Designing a minibinder against a MaoC/PaaZ domain protein

The target is a MaoC/PaaZ C-terminal domain-containing protein from Gammaproteobacteria.

Target sequence: MLPFDTPITHTVTTRLSQADFDQFARLSGDDNPIHVDPIFAASTVFGATVSHGMLLFSLVRGVVQQHFPNSRLRHQDLMFANPAYADETLTIQLRSMPATPSSLTLNTEIRKANGTLCLEGQCTLTLPTEDLA

Starting binder sequence: MRFRFSFEIDEEDGNLILRFNGGVVAEANISDFSDDDKENIRERAEELYEFFFRFLGEDDPPTEEDIIEFKYILYFIFFFNKFNFFFFPLFFF

Computed backbone of the complex, before any changes:
């Protein structure tokens, strides 16, 4: 039985390489040169390739599914604050909000090692019915 | 400036709603996808799951439940790519 008023925090650290950007471009069909063409990206204000926003969202989904298997996504709110460059250390954090027995709300964020916010959001999940212990 | 998106999923009806800064910018139903599109999305959900679990230290093949959850990400990406022609700079971040 989960205590519904107790906050829970999950933290995962990872990195994304240029090869990861390239693979996600193939998987998603989003091959915008800002993500996959270093020569093009060098000419932009970013100066180098940046992660897809949906790749960052997909990292959040992976961590959610790891910690809340069998949950179902109903709503996701996302704010993309700063770009994530290849080979930067990224910290993904989930923080629970008070919820009903069948529903859970998580604050979701991705930050760089220096604390810079890349992605901030909130998701609402439906949970499978739990047996009382 | 800040770019805020929200995604709503109604699994019972199959409705997908995309909002940008509070306004609905796209709406679709998964029944609108062809059988070929749905099969392509399923296959890519398996690849996407394996991709993410590589980053999280898990290499096991996806379960049926995992695929169900990851297919909604691909529905949003696929749906969003069809829409993205009107919002060119949105994913430079």
């Amino acid at each position: 039985m989960l205590p519904f008023d107790t906050p829970i925090t999950h933290t995962v650290t990872t990195r994304l390489s240029q090869a990861d950007f390239d693979q996600f471009a193939r998987l998603s069909g989003d091959d915008n040169p800002i993500h996959v063409d270093p020569i093009f990206a060098a000419s932009t204000v970013f100066g180098a390739t940046v992660s897809h926003g949906m790749l960052l969202f997909s990292l959040v989904r992976g961590v959610v599914q790891q910690h809340f298997p069998n949950s179902r996504l109903r709503h996701q709110d996302l704010m993309f604050a700063n770009p994530a460059y290849a080979d930067e250390t990224l910290t993904i954090q989930l923080r629970s909000m008070p919820a009903t027995p069948s529903s859970l709300t998580l604050n979701t964020e991705i930050r760089k090692a220096n604390g810079t916010l890349c992605l901030e959001g909130q998701c609402t999940l439906t949970l499978p019915t739990e047996d009382l212990a | 400036m800040r770019f805020r998106f929200s995604f709503e999923i109604d699994e019972e009806d199959g409705n997908l709603i995309l909002r940008f800064n509070g306004g609905v910018v796209a709406e679709a139903n998964i029944s609108d996808f062809s059988d070929d599109d749905k099969e392509n999305i399923r296959e890519r959900a398996e690849e996407l799951y394996e991709f993410f679990f590589r980053f999280l230290g898990e290499d096991d093949p996806p379960t049926e439940e995992d695929i169900i959850e990851f297919k909604y990400i691909l529905y949003f990406i696929f749906f969003f790519n069809k829409f993205n022609f009107f919002f060119f700079p949105l994913f430079f971040f």

All structures and binding outcomes here come from computation, not from experiment.

What happens when the starting binder, the first parent sequence, receives L48V in helix 1 and L74Y in helix 2?

Result: The mutant is a poorer predicted binder. Binder Leu48 rests against target Phe24, whereas the shorter valine meets Leu27 instead. Tyr74 adds a hydrogen bond to the target's Leu27 backbone, but binder Glu69 loses its hold on target Arg72 and Leu73.

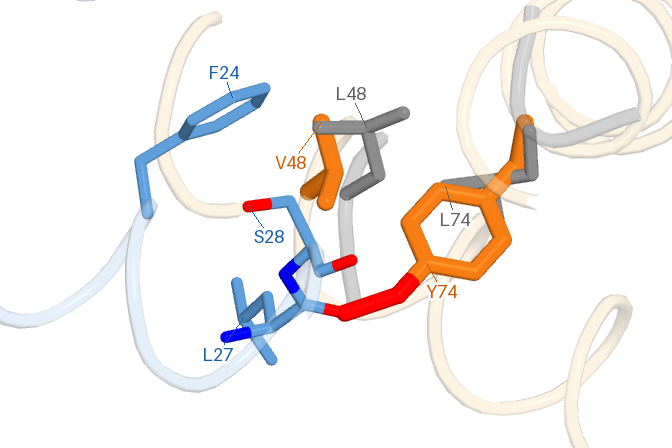
L48V and L74Y near target Phe24, Leu27 and Ser28, with old side chains gray, new ones orange and target residues blue. Throughout, dashed lines are the polar contacts of just the one model drawn; the description keeps to bonds found in a majority of the models.

How does F51V in helix 1 fare alongside D66L in helix 2?

Result: It comes out far behind in the prediction. Binder Phe51 spans target Asp20, Gln23, Phe24, Leu27 and Leu55, while valine reaches only Gln23, probably leaving hydrophobic surface uncovered. Leu66 sits closer against target Gln65 than the aspartate does, and binder Glu69 again lets go of Arg72 and Leu73.

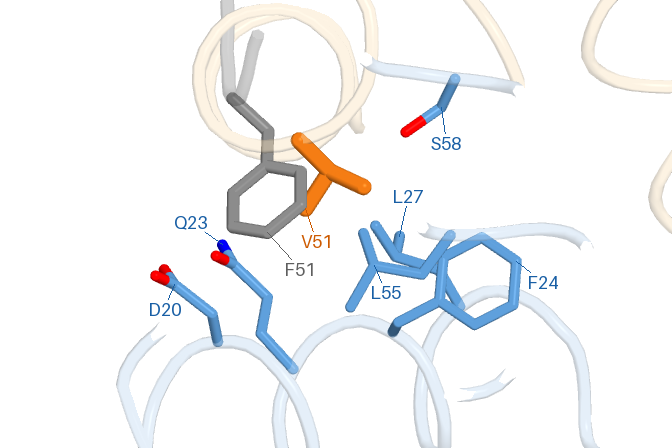
F51V beside target Asp20, Gln23, Phe24, Leu27 and Leu55.

What about E69F in helix 2 with F93R at the binder's C-terminus?

Result: The pair is predicted to be severely damaging. Binder Glu69 forms a salt bridge with target Arg61 and a hydrogen bond to the Leu73 backbone. Phenylalanine occupies the same site but can make neither. Arg93 also gives up the ring's nonpolar contacts with target Phe46, Phe80 and Pro83.

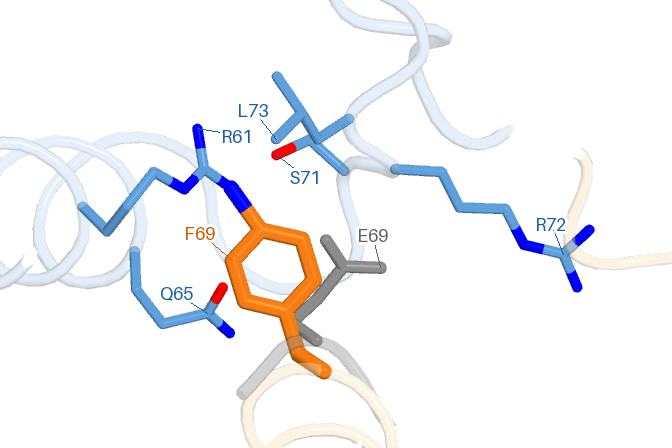
E69F among target Arg61, Gln65, Arg72 and Leu73.

What follows from E69W combined with the loop substitutions F3I and E11K?

Result: These are expected to hurt greatly. Trp69 lies against target Arg61 and Leu73 without the glutamate's polar bonds. Lys11 removes a salt bridge to target Arg74 and brings positive charge toward arginines, while position 3 loses its backbone hydrogen bond with target Phe80.

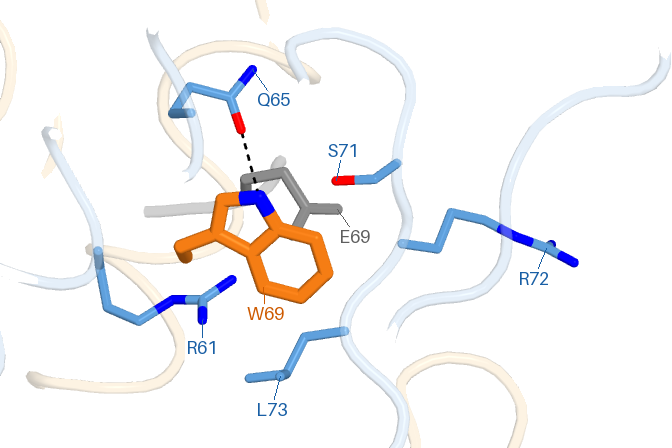
E69W near target Arg61, Arg72 and Leu73.

How do R4N, in the N-terminal loop, and L48F affect the binder?

Result: The mutant falls behind in the prediction. Neutral Asn4 still touches target Met79 but forfeits the arginine's salt bridge with Asp77. Phe48 extends from target Phe24 to Leu27 and Ser28, yet this wider coverage brings no net gain for the pair.

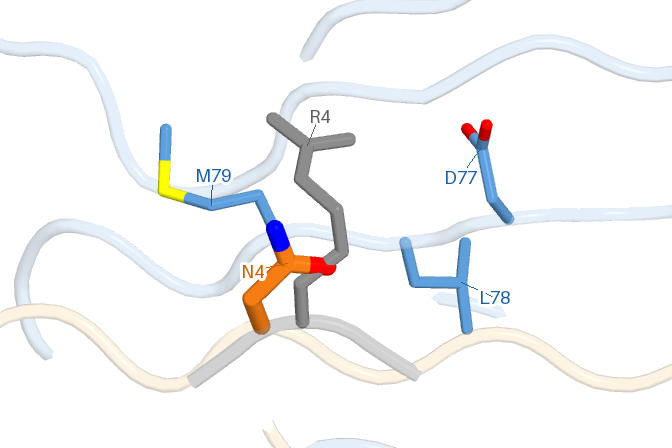
R4N beside target Asp77, Leu78 and Met79.

What if F51V is paired with E8V in strand 1?

Result: This is a much poorer predicted binder. Val8 keeps the glutamate's contact with target His75, although binder Glu11 loses its salt bridge to Arg74. Val51 again reaches only target Gln23. Large setbacks with different accompanying substitutions suggest that the ring at 51 matters.

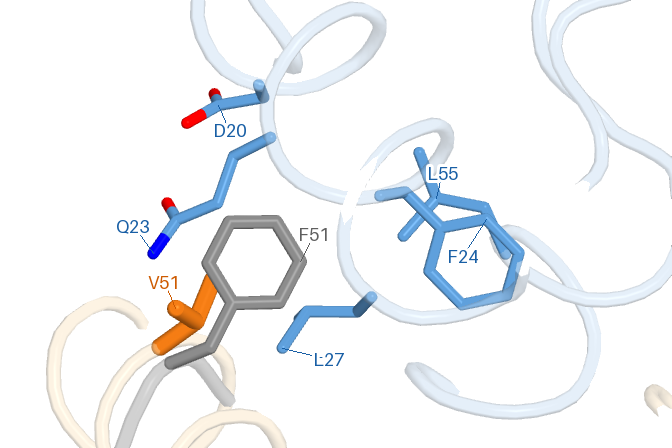
F51V with target Asp20, Gln23, Phe24, Leu27 and Leu55.

What do F3H in the N-terminal loop and F55I in helix 1 bring?

Result: Together they are predicted to be advantageous, and the mutant becomes the parent sequence. Ile55 retains the phenylalanine's contacts with target Leu16 and Asp20 and adds Thr14, including a backbone hydrogen bond. His3 loses the backbone bond with target Phe80. The closer fit at 55 is a plausible cause, though neither substitution is tested alone.

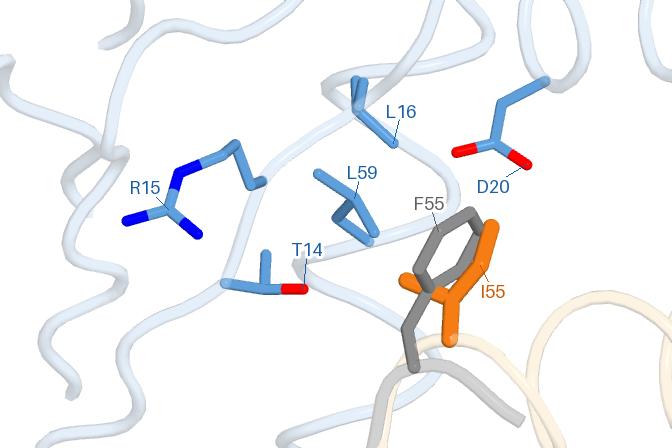
F55I near target Thr14, Leu16 and Asp20.

How does the binder respond to R44L in helix 1 and F70H in helix 2?

Result: It drops far behind in the prediction. Leu44 settles against target Leu27, which the arginine only grazes, and His70 meets target Gln65 as the phenylalanine does. Binder Leu56 loses touch with target Gln66, but these small shifts do not explain so large a decline.

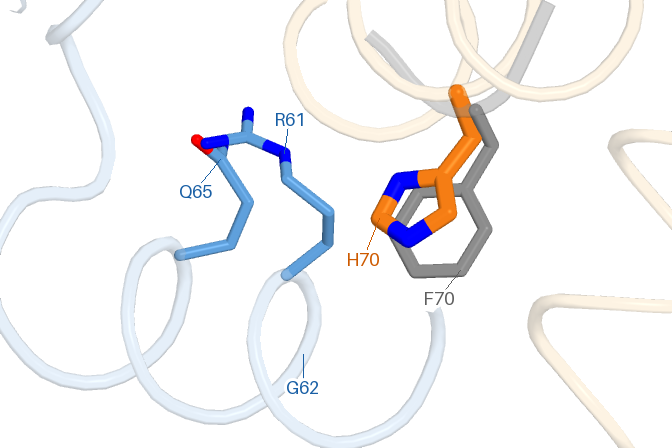
F70H beside target Arg61, Gly62 and Gln65.

What is the effect of R4H and L48N with the loop substitution E58M?

Result: The combination is predicted to be highly damaging. In this parent, binder Arg4 forms salt bridges with target Asp77 and Glu120, which histidine replaces with a hydrogen bond to Asp77 alone. Polar Asn48 largely withdraws from target Phe24, and Met58 finds no lasting contact. Lost charge pairing and lost hydrophobic contact may both contribute.

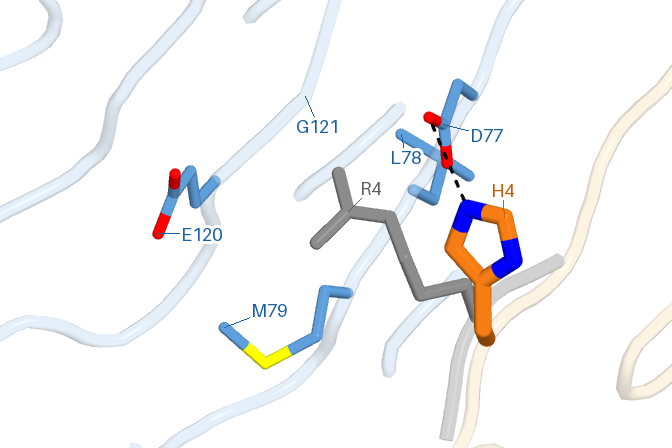
R4H near target Asp77, Met79 and Glu120.

What happens with E8A and E69K?

Result: They are expected to hurt badly. Ala8 no longer reaches target His75. Lys69 loses the bonds to target Arg61 and Leu73 and merely brushes Pro69, Ser71 and Arg72, as might be expected of a positive side chain among arginines.

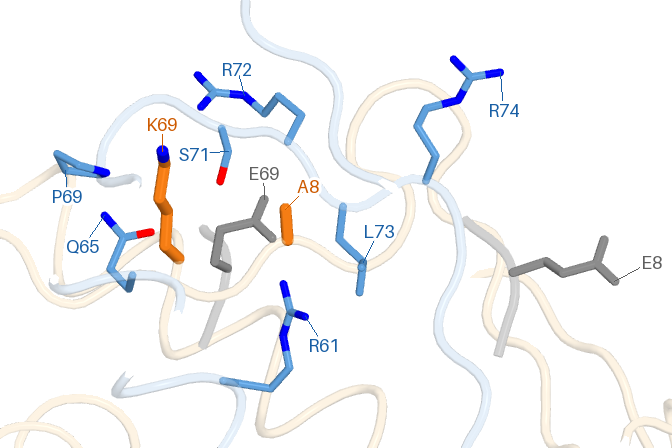
E69K and E8A with target Arg61, Gln65, Arg72, Leu73 and Arg74.

Where does L48F with F70Y leave the binder?

Result: It is a poorer predicted binder. Phe48 again covers target Phe24, Leu27 and Ser28. Tyr70 trades contact with target Gln65 for a hydrogen bond to the Gly62 backbone, while neighboring binder Glu69 loses its bond to Leu73. The new hydrogen bond may come at the expense of the existing one.

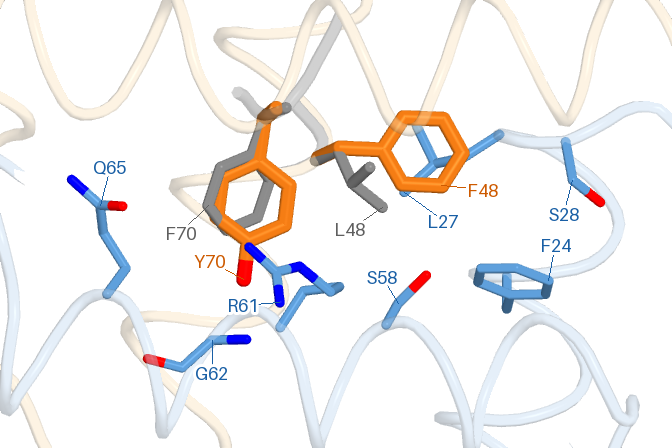
F70Y and L48F with target Phe24, Leu27, Ser28, Gly62 and Gln65.

How do I73K and F78T, both in helix 2, turn out?

Result: The mutant lands far behind in the prediction, and its position on the target cannot be modelled reliably. In the parent, binder Ile73 leans on target Arg61 and Phe78 only skims Ser28. Lysine could be repelled by that arginine, or losing hydrophobic side chains could unsettle the helix, but both ideas are speculative.

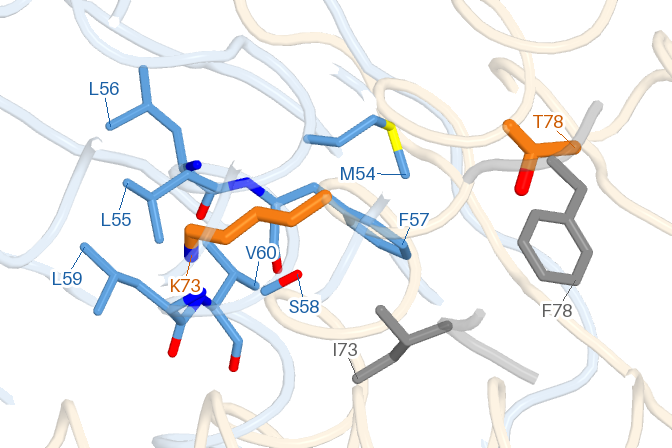
I73K and F78T, overlaid on the parent's pose, with target Met54, Phe57 and Ser58.

What comes of E58N together with F80W and F88G in helix 2?

Result: This mutant is a better predicted binder and takes over as the parent sequence. Binder Trp80 touches target Met54 and Phe80, just as the phenylalanine does. Position 58 stays marginal to target Gln66, and position 88 makes no sustained contact either way. The larger ring may fill its site better, but the contacts do not explain the gain.

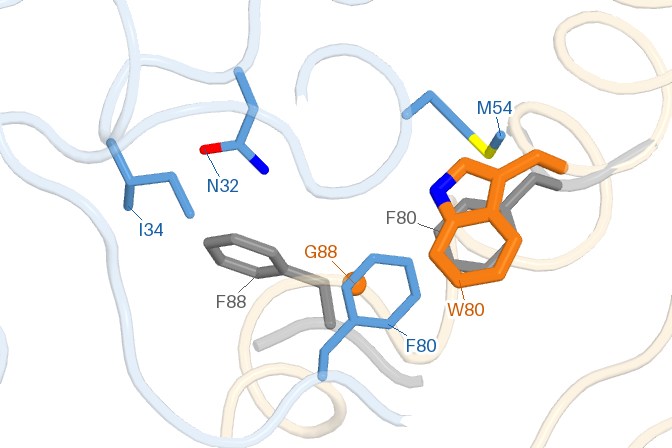
F80W and F88G with target Asn32, Ile34, Met54 and Phe80.

What do E11H and the helix 2 substitution N81Q do?

Result: They are predicted to be tolerated, with about the same outcome as the parent, which is retained. His11 exchanges a salt bridge with target Arg72 for a hydrogen bond to the Leu73 backbone. Gln81 preserves the asparagine's bond to the target's Ser28 backbone and also reaches Asp30. Binder Glu69 loses a salt bridge with Arg72, so gains and losses may roughly cancel.

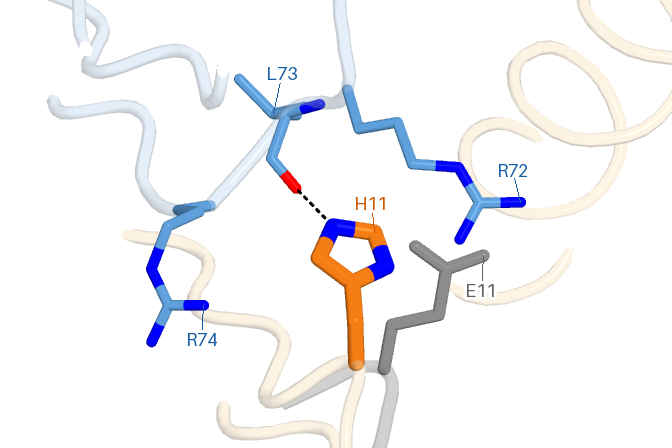
E11H beside target Arg72, Leu73 and Arg74.

How does F7Y in strand 1 fare with E69G?

Result: The pair is expected to hurt. Tyr7 keeps the backbone hydrogen bond with target Gln76 but loses the phenylalanine's contacts with Met54, Phe57 and Leu78, perhaps because a hydroxyl suits that nonpolar patch poorly. Gly69 has no side chain to bond with target Arg61, Arg72 or Leu73.

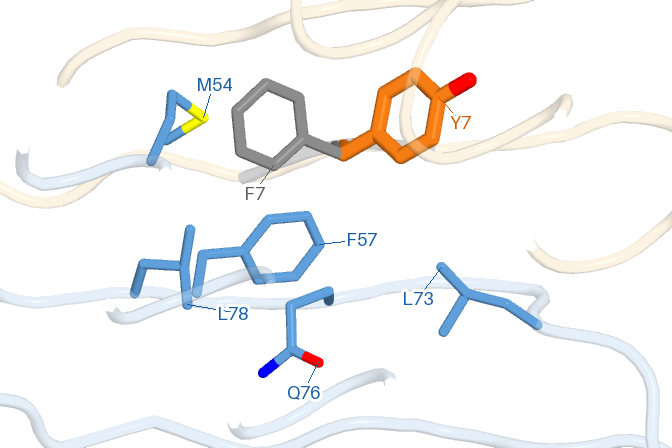
F7Y near target Met54, Phe57, Gln76 and Leu78.

What about F5V in strand 1 and F52M in helix 1?

Result: The mutant comes out ahead in the prediction and is the new parent sequence. Val5 loses contact with target Phe80 but maintains the backbone bond with Leu78. Met52 gives up target Phe24 while holding Leu55, Ser58 and Leu59. Binder Phe7 and Leu48 gain contacts with target Gln76 and Leu27, respectively, although Phe51 leaves Leu27. Slimmer side chains may let their neighbors settle better.

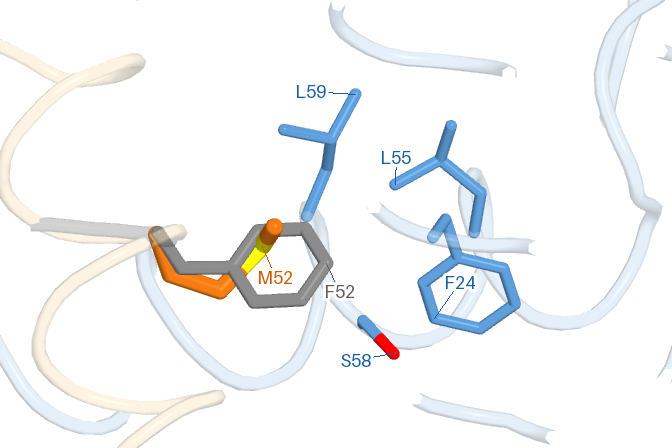
F52M among target Phe24, Leu55, Ser58 and Leu59.

What changes with E11A and the helix 2 substitution I77S?

Result: These are predicted to be damaging. Binder Ile77 nestles among target Phe24, Ser28 and Met54, which small, polar serine hardly reaches. Ala11 loses the salt bridge with target Arg72 and adds no bond in its place. New helix 1 contacts with target Leu27 apparently do not compensate.

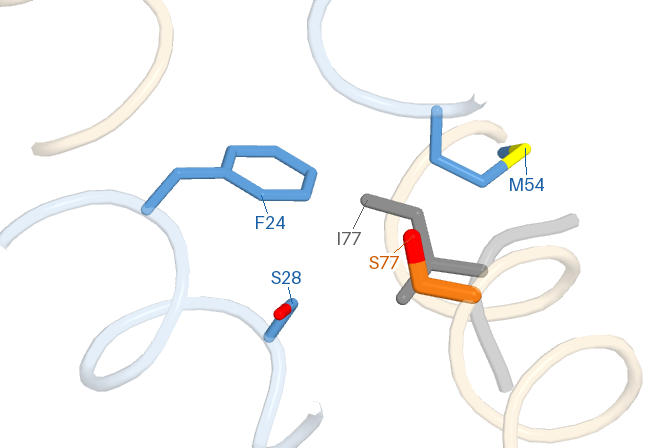
I77S beside target Phe24, Ser28 and Met54.

How do R4E, E11S and E69L perform together?

Result: They give a far poorer predicted binder. Glu4 brings negative charge toward target Asp77 and Glu120, ending those salt bridges. Ser11 and Leu69 remove the bridges to target Arg72 and Arg61, although serine bonds to the Leu73 backbone. The combined loss of charge pairing probably explains the decline.

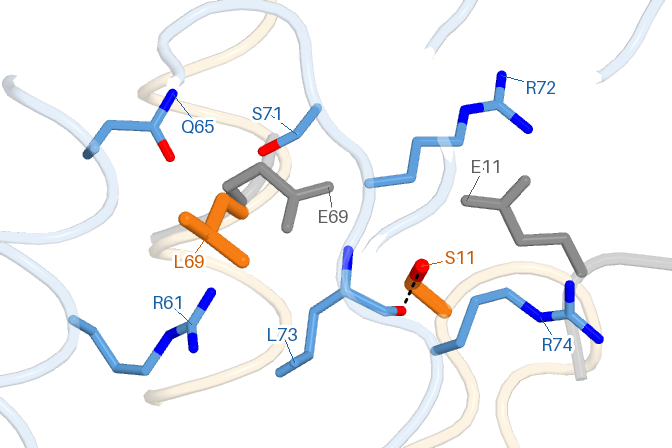
E69L and E11S near target Arg61, Gln65, Arg72, Leu73 and Arg74.

What happens when N81Q accompanies the loop substitution D13K?

Result: The mutant is about level in the prediction, so the parent stays. Neither aspartate nor lysine at binder position 13 engages the target consistently. Gln81 again keeps the bond to the target's Ser28 backbone, and its added reach to Gly29 and Asp30 brings no evident benefit.

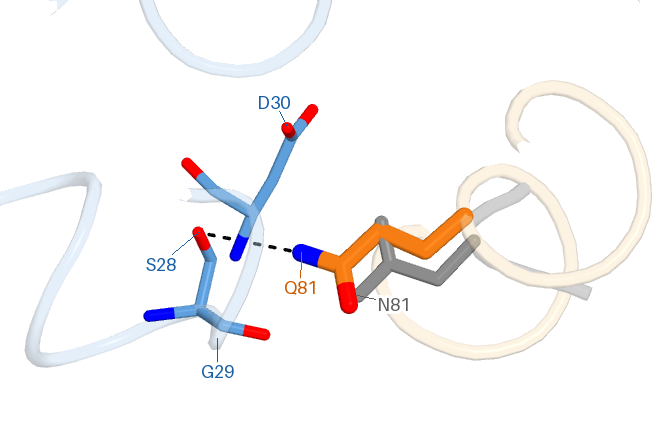
N81Q beside target Ser28, Gly29 and Asp30.

Which design is best overall?

It is the mutant carrying F3H, F5V, F52M, F55I, E58N, F80W and F88G, a far better predicted binder than the start, with a confidently modelled interface.

Final binder sequence: MRHRVSFEIDEEDGNLILRFNGGVVAEANISDFSDDDKENIRERAEELYEFMFRILGNDDPPTEEDIIEFKYILYFIFFWNKFNFFFGPLFFF

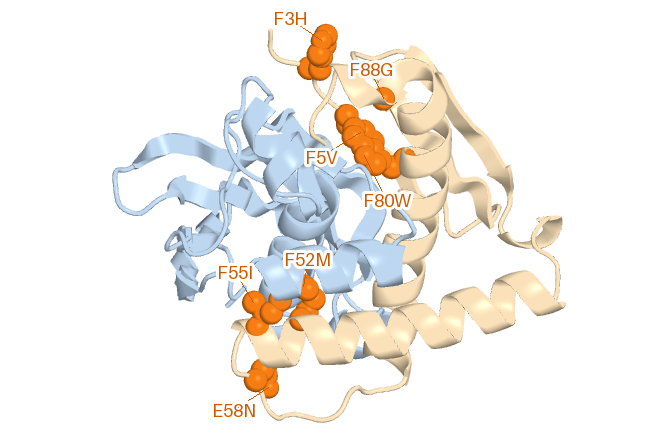
The final complex, with the target pale blue, the binder pale orange and side chains that differ from the start as orange spheres.

What does this target want from a binder?

Since substitutions always come in groups, lessons about single positions are inferences. The predictions favor a strand whose backbone pairs with target Arg74, Gln76 and Leu78 through binder Ile9, Phe7 and Val5. Beside it, they favor hydrophobic helix faces: aromatic Phe51 and aliphatic Leu48 and Ile77 around target Phe24, Met52 against Leu55 and Leu59, Ile55 by Thr14 and Leu16, and Trp80 against Met54. Binder Phe70 and Ile73 are best left in place against target Gln65 and Arg61.

They also favor matching charges, above all binder Glu69 facing target Arg61 and the Leu73 backbone, and binder Arg4 facing target Asp77 and Glu120. Every mutant that replaces either one falls behind. Position 11 appears to accept glutamate or histidine, and position 81 either asparagine or glutamine.

The predictions weigh against reversing those charges, shrinking Phe51, and putting polar side chains at binder positions 48, 73 or 77. Extra bulk or an additional hydrogen bond is not expected to help when it displaces an existing interaction.